# Binder replacements at the surface of a bacterial PIN domain protein

The target is a bacterial PIN domain-containing protein.

Target sequence: MNNFPNYVLDTNIFVSALLFKNSQPRQALDKARHQGNILMSQAIWQEIIQVLARPKFEKYVTAIERDLFLGWLAESVNFIEISKTIVACRDAKDDKFLELAVNGDAELIVSGDEDLLILNPFQEIAIVTVRQFLEME

Starting minibinder sequence: NLSEEEIEELKKELEELQKQLPAKDFMIELLEEKGSSSRRNRKQHKQEKKEVKKQIKEIKKKLQ

In silico complex, binder last:
């Protein structure tokens, strides 16, 4: 019995949510956590780590603040093992979001990336923008 | 006339807004690496940056 939907958020939503506490990406992260299960894969987790490890990033967020966010995020998401590969996006780097959604039985993917959005719906998985997600009930 | 409490609240708001400008620049640069597929998202961050600049200007005017 599954009482809560499964959601996939693209990498930039997590990065923006850390950088901008009163932003739509932060609202989307909070909504997804409150209303469902945020899925995560090792590939997407590593992409988040790589972005947050960039030297320029330390000018905007302290290492302590970054590490607190990552600790909170790791406890807030459901890690999914990827067994089925997906090759569908114009940019192969974006396939990992589809892979997570399929392997984790996601209801929807939230993204601002047009290469993902043009695939909506993918195998009955909705692909929506941050604004569209926030407007959903 | 602004109270001491109102001035301190405006200074805190100004500091938070000033942190947002370089963070918006970081996000814009990050999205530029993704190319044309992120154009809508990049444009949204640029518009939000303009609004932050406007708010900073208004607060600085009140503090003069």
């Amino acid at each position: 019995m599954n009482n809560f939907p499964n959601y996939v958020l693209d990498t930039n939503i997590f990065v923006s949510a850390l950088l901008f506490k009163n932003s739509q990406p932060r609202q989307a992260l909070d909504k997804a956590r409150h209303q469902g299960n945020i899925l995560m894969s090792q590939a997407i987790w590593q992409e988040i780590i790589q972005v947050l490890a960039r030297p320029k990033f330390e000018k905007y967020v302290t290492a302590i603040e970054r590490d607190l966010f990552l600790g909170w995020l790791a406890e807030s998401v459901n890690f999914i093992e990827i067994s089925k590969t997906i090759v569908a996006c114009r940019d192969a780097k974006d396939d990992k979001f589809l892979e997570l959604a399929v392997n984790g039985d996601a209801e929807l993917i939230v993204s601002g990336d047009e290469d993902l959005l043009i695939l909506n719906p993918f195998q009955e998985i909705a692909i929506v923008t941050v604004r569209q997600f926030l407007e959903m009930e | 006339n602004l109270s001491e409490e109102e001035i301190e609240e405006l200074k805190k708001e100004l500091e938070e807004l000033q942190k947002q400008l370089p963070a918006k620049d970081f996000m814009i640069e990050l999205l530029e690496e993704k190319g044309s597929s992120s154009r809508r998202n990049r444009k949204q961050h640029k518009q939000e940056k303009k609004e932050v600049k406007k708010q900073i200007k208004e607060i600085k005017k009140k503090l003069q």

All structures and binding effects here are computed rather than measured, and they may be mistaken.

## Helix 1 and the surface around target Phe20

Round 1 changes binder Gln20 to Asp, Pro22 to Met and Glu33 to Asn, all in helix 1. Gln20 grazes target Phe20, Pro22 rests on target Tyr60, and Glu33 forms a salt bridge with target Arg54. The combination is predicted to destabilize the complex, so the starting design remains the current lead. No reliable bound arrangement emerges. Losing the bridging charge is a plausible cause, but the three effects cannot be separated.

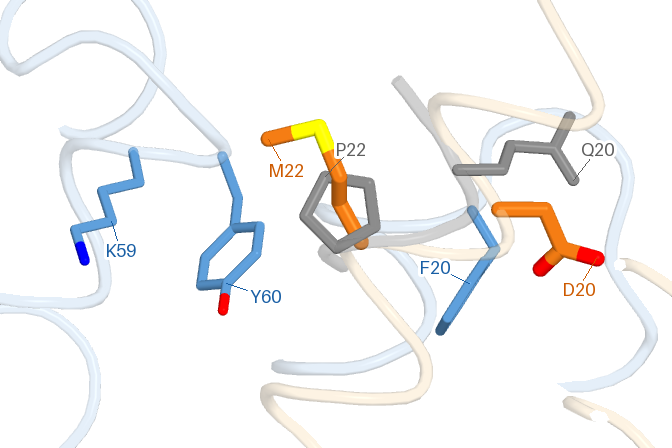
Binder Pro22 to Met and Gln20 to Asp, with old side chains gray, new ones orange, and target Phe20, Lys59 and Tyr60 blue. In every panel, a dashed line is a polar contact in that particular model; the text goes by what most predictions agree on, which may be fewer bonds.

Round 2 changes only binder Gln20 to Tyr, at the edge of target Phe20. Predicted stability stays about the same, and the replacement is not kept. The tyrosine does lie against Phe20, but this aromatic contact apparently adds little alone.

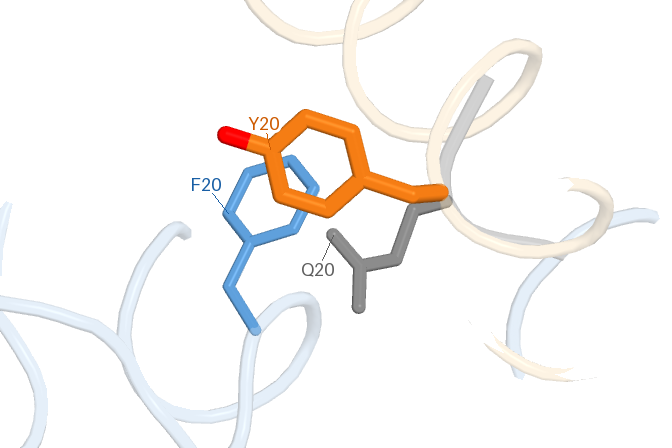
Binder Gln20 to Tyr beside target Phe20.

Round 3 combines binder Gln20 to Tyr with Ala23 to Lys. The glutamine skims target Phe20, while the alanine sits against target Leu19 and Phe20. The pair is predicted to stabilize the complex, and both enter the current lead. Tyr20 again meets Phe20, and Lys23 lies along target Leu19, Phe20 and Tyr60, hydrogen bonding to the Leu19 backbone. Since Tyr20 alone changes little, the lysine's longer reach probably supplies the gain, perhaps with help from the tyrosine.

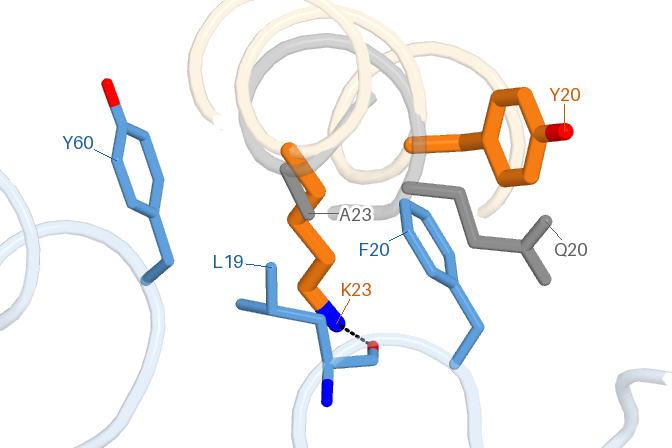
Binder Ala23 to Lys and Gln20 to Tyr, with target Leu19, Phe20 and Tyr60.

Round 4 changes binder Lys24 to Ile, where the lysine leans on target Phe20. The complex is predicted to be about as stable as before, and the current lead stands. Isoleucine keeps the contact, while binder Met27 loses touch with target Val15. Lysine's hydrocarbon stem may already serve Phe20 as well as a branched side chain does.

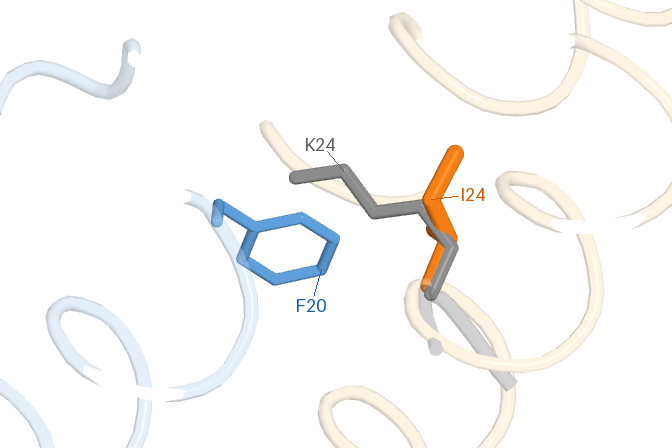
Binder Lys24 to Ile beside target Phe20.

## Helix 2 and the loop near target Gly112 to Asp115

Round 5 changes binder Asn41 to Asp, at a helix 2 position that just brushes target Gly112. This is predicted to stabilize the complex and is carried forward. Aspartate, similar in size but negatively charged, settles more fully against Gly112. The closer fit may help, though the contacts reveal no role for the charge.

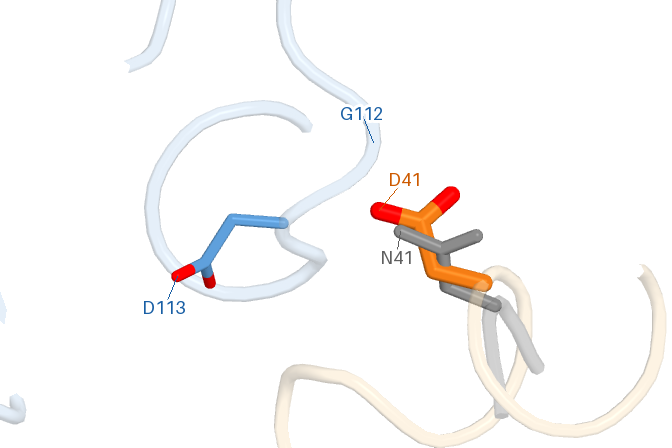
Binder Asn41 to Asp, with target Gly112 and Asp113.

Round 6 changes Ser37 to Asp in the binder's loop. The serine hydrogen bonds to target Asp113, shares a backbone hydrogen bond with target Glu114 and nestles against target Asp115. A large destabilization is predicted, so serine stays. Aspartate retains the backbone bond and the Asp115 contact but puts negative charge near target Asp91, Asp94 and Asp115. Repulsion probably compounds the loss of the Asp113 bond.

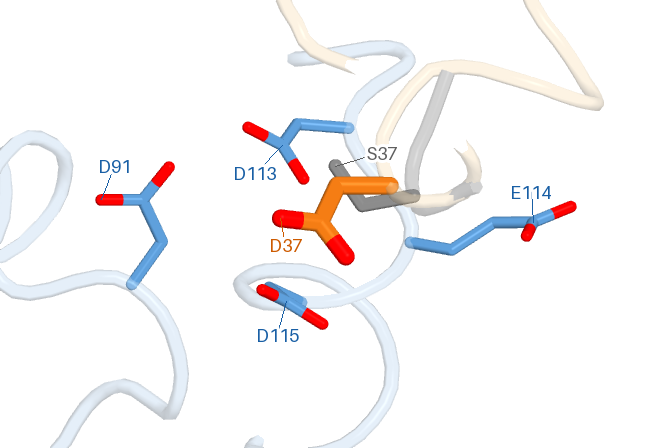
Binder Ser37 to Asp, with target Asp91, Asp113, Glu114 and Asp115.

Round 7 pairs binder Lys24 to Ile, beside target Phe20, with Ser37 to Arg, beside target Asp113 through Asp115. Together they are predicted to destabilize the complex, and neither is kept. Ile24 still meets Phe20. Arg37 preserves the backbone bond but loses the hydrogen bond to Asp113 and approaches positively charged target Arg90. With Ile24 neutral earlier, arginine is the likelier cause: even an acidic patch can have a basic neighbor.

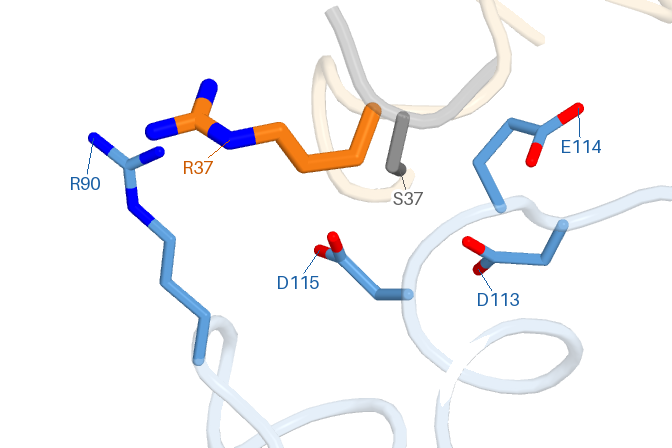
Binder Ser37 to Arg, with target Arg90, Asp113, Glu114 and Asp115.

## The helices near target Ser16 and Arg54

Round 8 changes binder Met27 to Tyr. In the current lead, this methionine fits against target Val15, Leu19 and Phe20. The replacement is predicted to destabilize the complex and is dropped. Tyrosine keeps Leu19 and Phe20 but trades Val15 for polar target Asn12 and Ser16. A flexible, nonpolar chain seems to suit this surface better than a rigid ring.

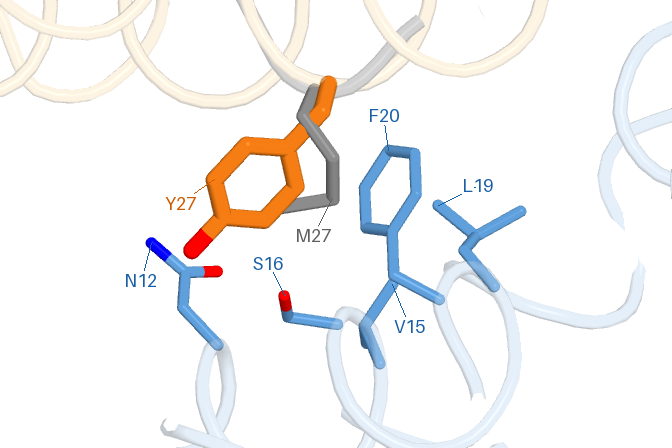
Binder Met27 to Tyr, with target Asn12, Val15, Ser16, Leu19 and Phe20.

Round 9 changes binder Glu33 to Trp, at the salt bridge to target Arg54. The prediction is a strongly destabilized complex, so glutamate remains. The variant has no dependable placement on the target. As in round 1, that accompanies the loss of Glu33, suggesting that its charge helps position the helix, though tryptophan's bulk may also matter.

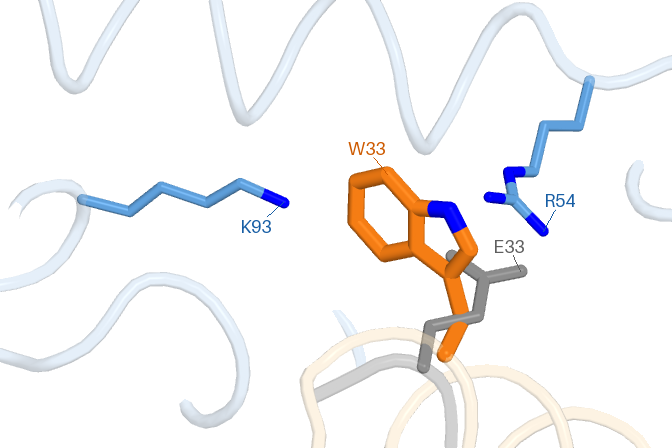
Binder Glu33 to Trp, with target Arg54 and Lys93.

Round 10 changes binder His45 to Asn, where helix 2 makes glancing contact with target Ser16. The smaller residue is predicted to stabilize the complex and joins the current lead. Asn45 has no persistent partner on the target, so the contacts do not explain the gain.

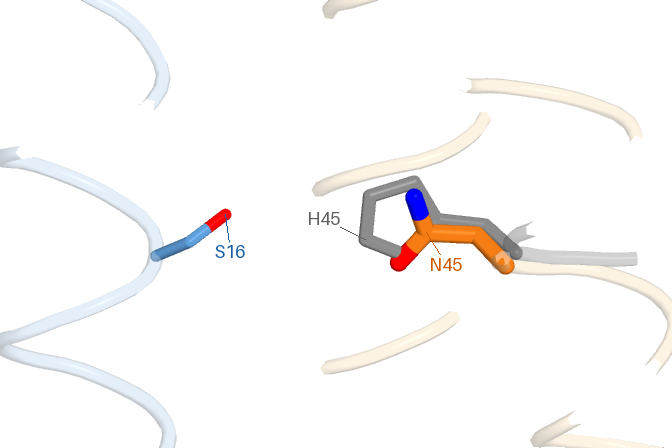
Binder His45 to Asn, with target Ser16.

## The target's acidic patch and aromatic surface

Round 11 changes binder Lys34 to Glu, reversing a charge that pairs with target Asp10 and Asp113. The reversal is predicted to destabilize the complex and is set aside. Glutamate finds a hydrogen bond to target Asn12 but sits close to Asp113. The new bond apparently cannot repay the switch from attraction to repulsion.

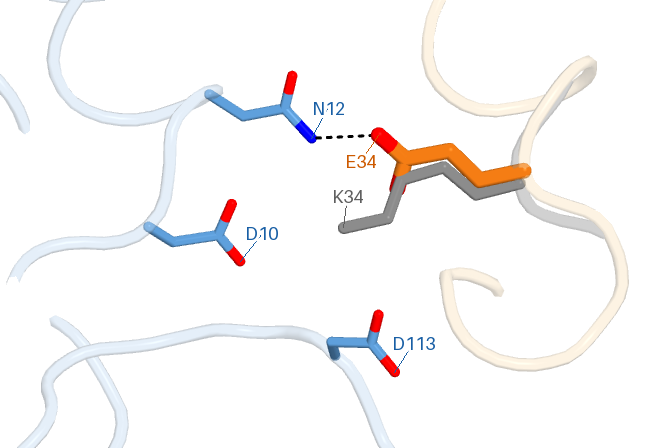
Binder Lys34 to Glu, with target Asp10, Asn12 and Asp113.

Round 12 changes binder Lys24 to Arg, Phe26 to Tyr and Arg40 to Glu. Lys24 touches target Phe20; Phe26 sits among target Leu19, Val51, Arg54, Phe57 and Tyr60; and Arg40 bridges to target Glu114. This set is predicted to destabilize the complex severely, leaving the current lead in place. Arg24 keeps its neighbor, but Tyr26 gives up Leu19, Val51 and Arg54 while gaining target Lys56. Glu40 faces the like charge of Glu114, and binder Met27 loses target Val15. Poorer packing and repulsion could both contribute.

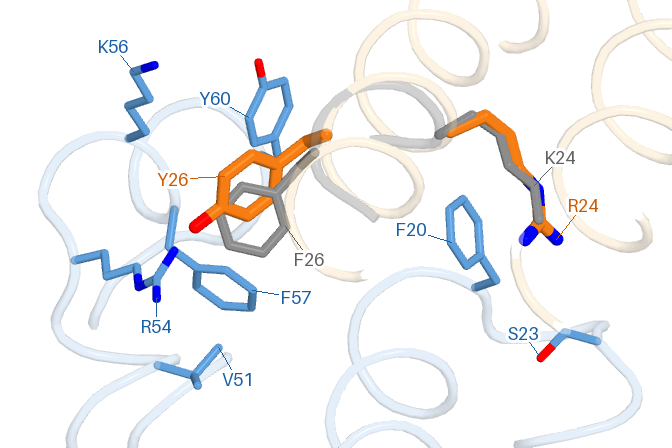
Binder Phe26 to Tyr and Lys24 to Arg, with target Phe20, Val51, Arg54, Lys56, Phe57 and Tyr60.

Round 13 changes binder Pro22 to Arg, Lys34 to Tyr and Arg40 to Met. The proline contacts target Tyr60, the lysine pairs with target Asp10 and Asp113, and the arginine pairs with target Glu114. Predicted stability falls sharply, and none is retained. No trustworthy bound structure results. Removing the positive charges facing the acidic patch may be responsible, but no single replacement can be blamed.

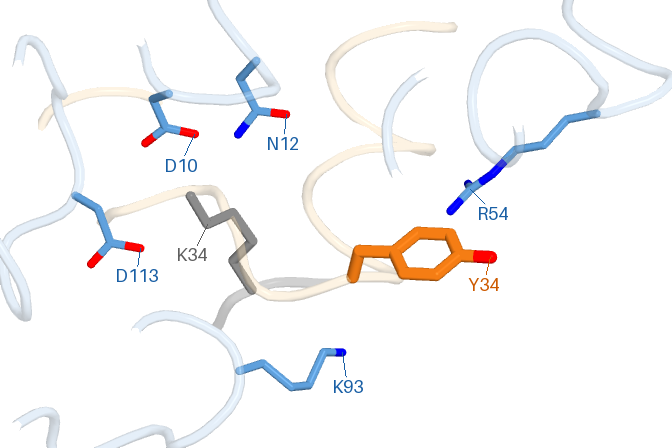
Binder Lys34 to Tyr, laid onto the earlier design's pose, with target Asp10, Asn12, Arg54, Lys93 and Asp113.

Round 14 changes binder Ser37 to Val, where serine hydrogen bonds to target Asp113 and Glu114 and touches Asp115. Valine is predicted to destabilize the complex greatly and is discarded. It makes no lasting target contact. Binder Lys24, Arg40 and Asp41 also lose their respective interactions with target Phe20, Glu114 and Gly112, although binder Leu31 reaches target Asn12 and binder Ser36 bonds to Asp113. Acidic, basic and nonpolar replacements all lose the bond from position 37 to Asp113, suggesting a need for serine's small, hydroxyl-bearing side chain.

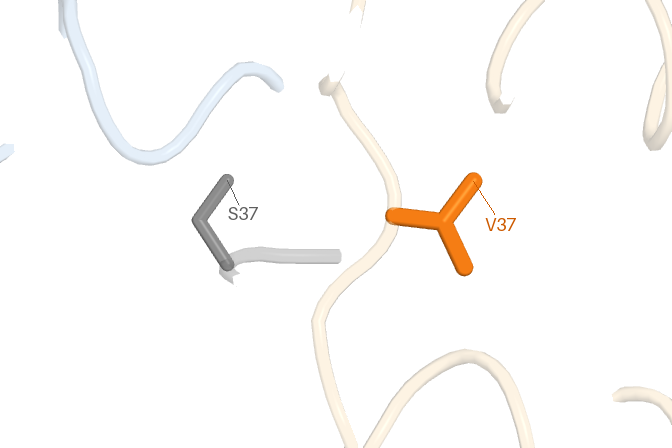
Binder Ser37 to Val, with the previous binder laid onto the new pose.

## The interface edges at target Phe20 and Glu114

Round 15 changes binder Lys23 to Ala, Lys24 to Tyr and Gln44 to Leu. Lys23 bonds to the target Leu19 backbone and lies along target Leu19, Phe20 and Tyr60; Lys24 touches Phe20; and Gln44 has no consistent target partner. The trio is predicted to stabilize the complex and becomes part of the current lead. Ala23 keeps the same neighbors without the hydrogen bond, Tyr24 rests on Phe20, and binder Leu31 gains target Asn12. Leu44 makes no regular target contact. Aromatic packing or leucine's preference for helices may help, but neither is isolated. The Lys23 bond is evidently dispensable in this setting.

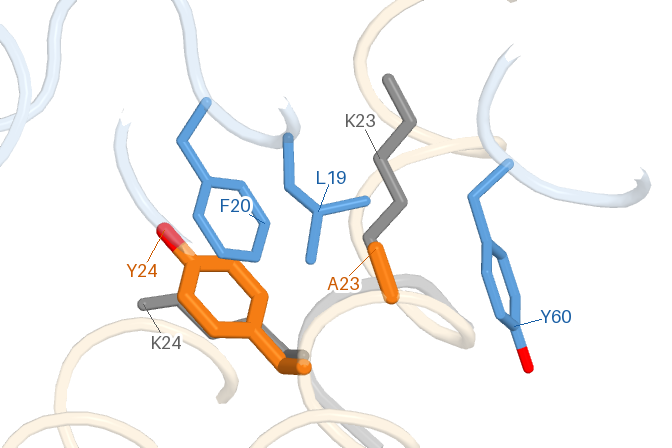
Binder Lys23 to Ala and Lys24 to Tyr, with target Leu19, Phe20 and Tyr60.

Round 16 changes binder Leu31 to Asn, Ser36 to Arg and Arg40 to Tyr. Leu31 touches target Asn12, Ser36 has no settled target contact, and Arg40 lies on target Gly112 while bridging to Glu114. Strong destabilization of the complex is predicted, and the current lead holds. Asn31 hydrogen bonds to Asn12, Arg36 skims Glu114, and Tyr40 meets target Gly112 and Thr129. The Arg40 salt bridge is gone, as is that between binder Lys34 and target Asp113, so weaker charge pairing probably contributes.

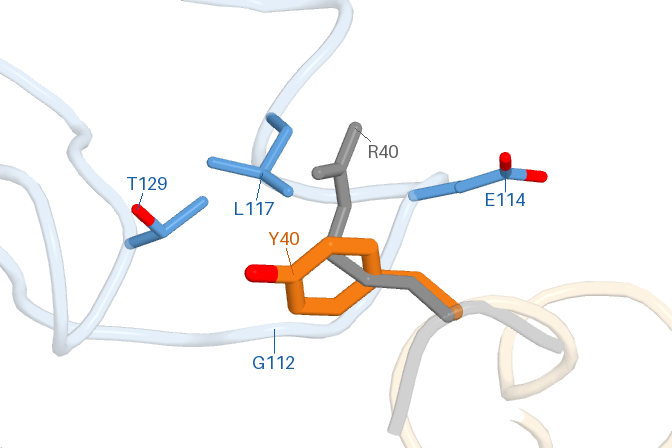
Binder Arg40 to Tyr, with target Gly112, Glu114, Leu117 and Thr129.

Round 17 combines binder Ile28 to Met, at a position without sustained target contact, with Arg40 to Tyr, beside target Gly112 and Glu114. The pair is predicted to destabilize the complex and is not adopted. Met28 remains unengaged, while Tyr40 spreads over target Gly112, Glu114, Leu117 and Thr129. Some contacts appear elsewhere, but binder Tyr20, Pro22 and Phe26 lose target Phe20, Tyr60 and Val51, respectively. The added packing seems not to offset these losses and the missing salt bridge, though Met28 may share the blame.

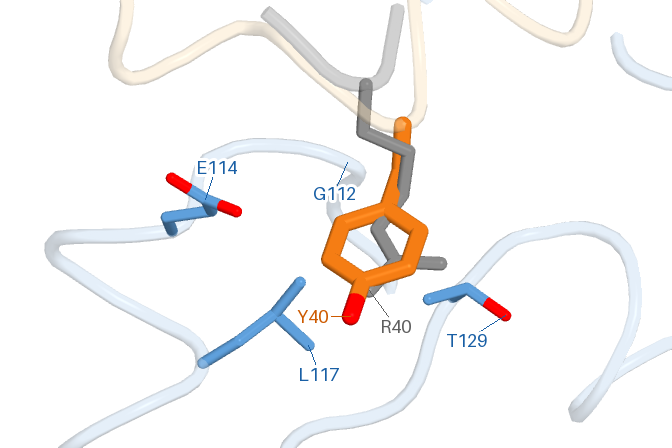
Binder Arg40 to Tyr in the Met28 variant, with target Gly112, Glu114, Leu117 and Thr129.

## The whole interface

The best design comes from round 15 and is predicted to form a far more stable complex than the starting binder. It carries Gln20 to Tyr, Lys24 to Tyr, Asn41 to Asp, Gln44 to Leu and His45 to Asn, with position 23 back at alanine.

Final minibinder sequence: NLSEEEIEELKKELEELQKYLPAYDFMIELLEEKGSSSRRDRKLNKQEKKEVKKQIKEIKKKLQ

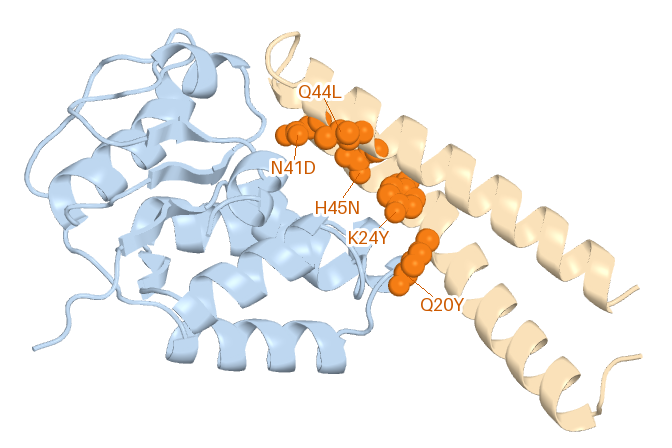
The final complex, with the target pale blue, the binder pale orange and side chains that differ from the start as orange spheres.

The predictions favor a nonpolar face on helix 1. Binder Phe26 sits among target Val51, Arg54, Phe57 and Tyr60, and flexible binder Met27 covers target Val15, Leu19 and Phe20. The rim appears more tolerant: binder Tyr20 and Tyr24 flank Phe20, although neither shows a benefit in isolation.

They also favor complementary charges: an acid at binder position 33 for target Arg54, and bases at 34 for target Asp10 and Asp113 and at 40 for target Glu114. In the binder, serine is preferred at loop position 37, aspartate over asparagine at 41, and asparagine over histidine at 45. The predictions argue against charged or branched residues at 37, tyrosine at 27 and possibly 26, and trading a salt bridge for extra packing.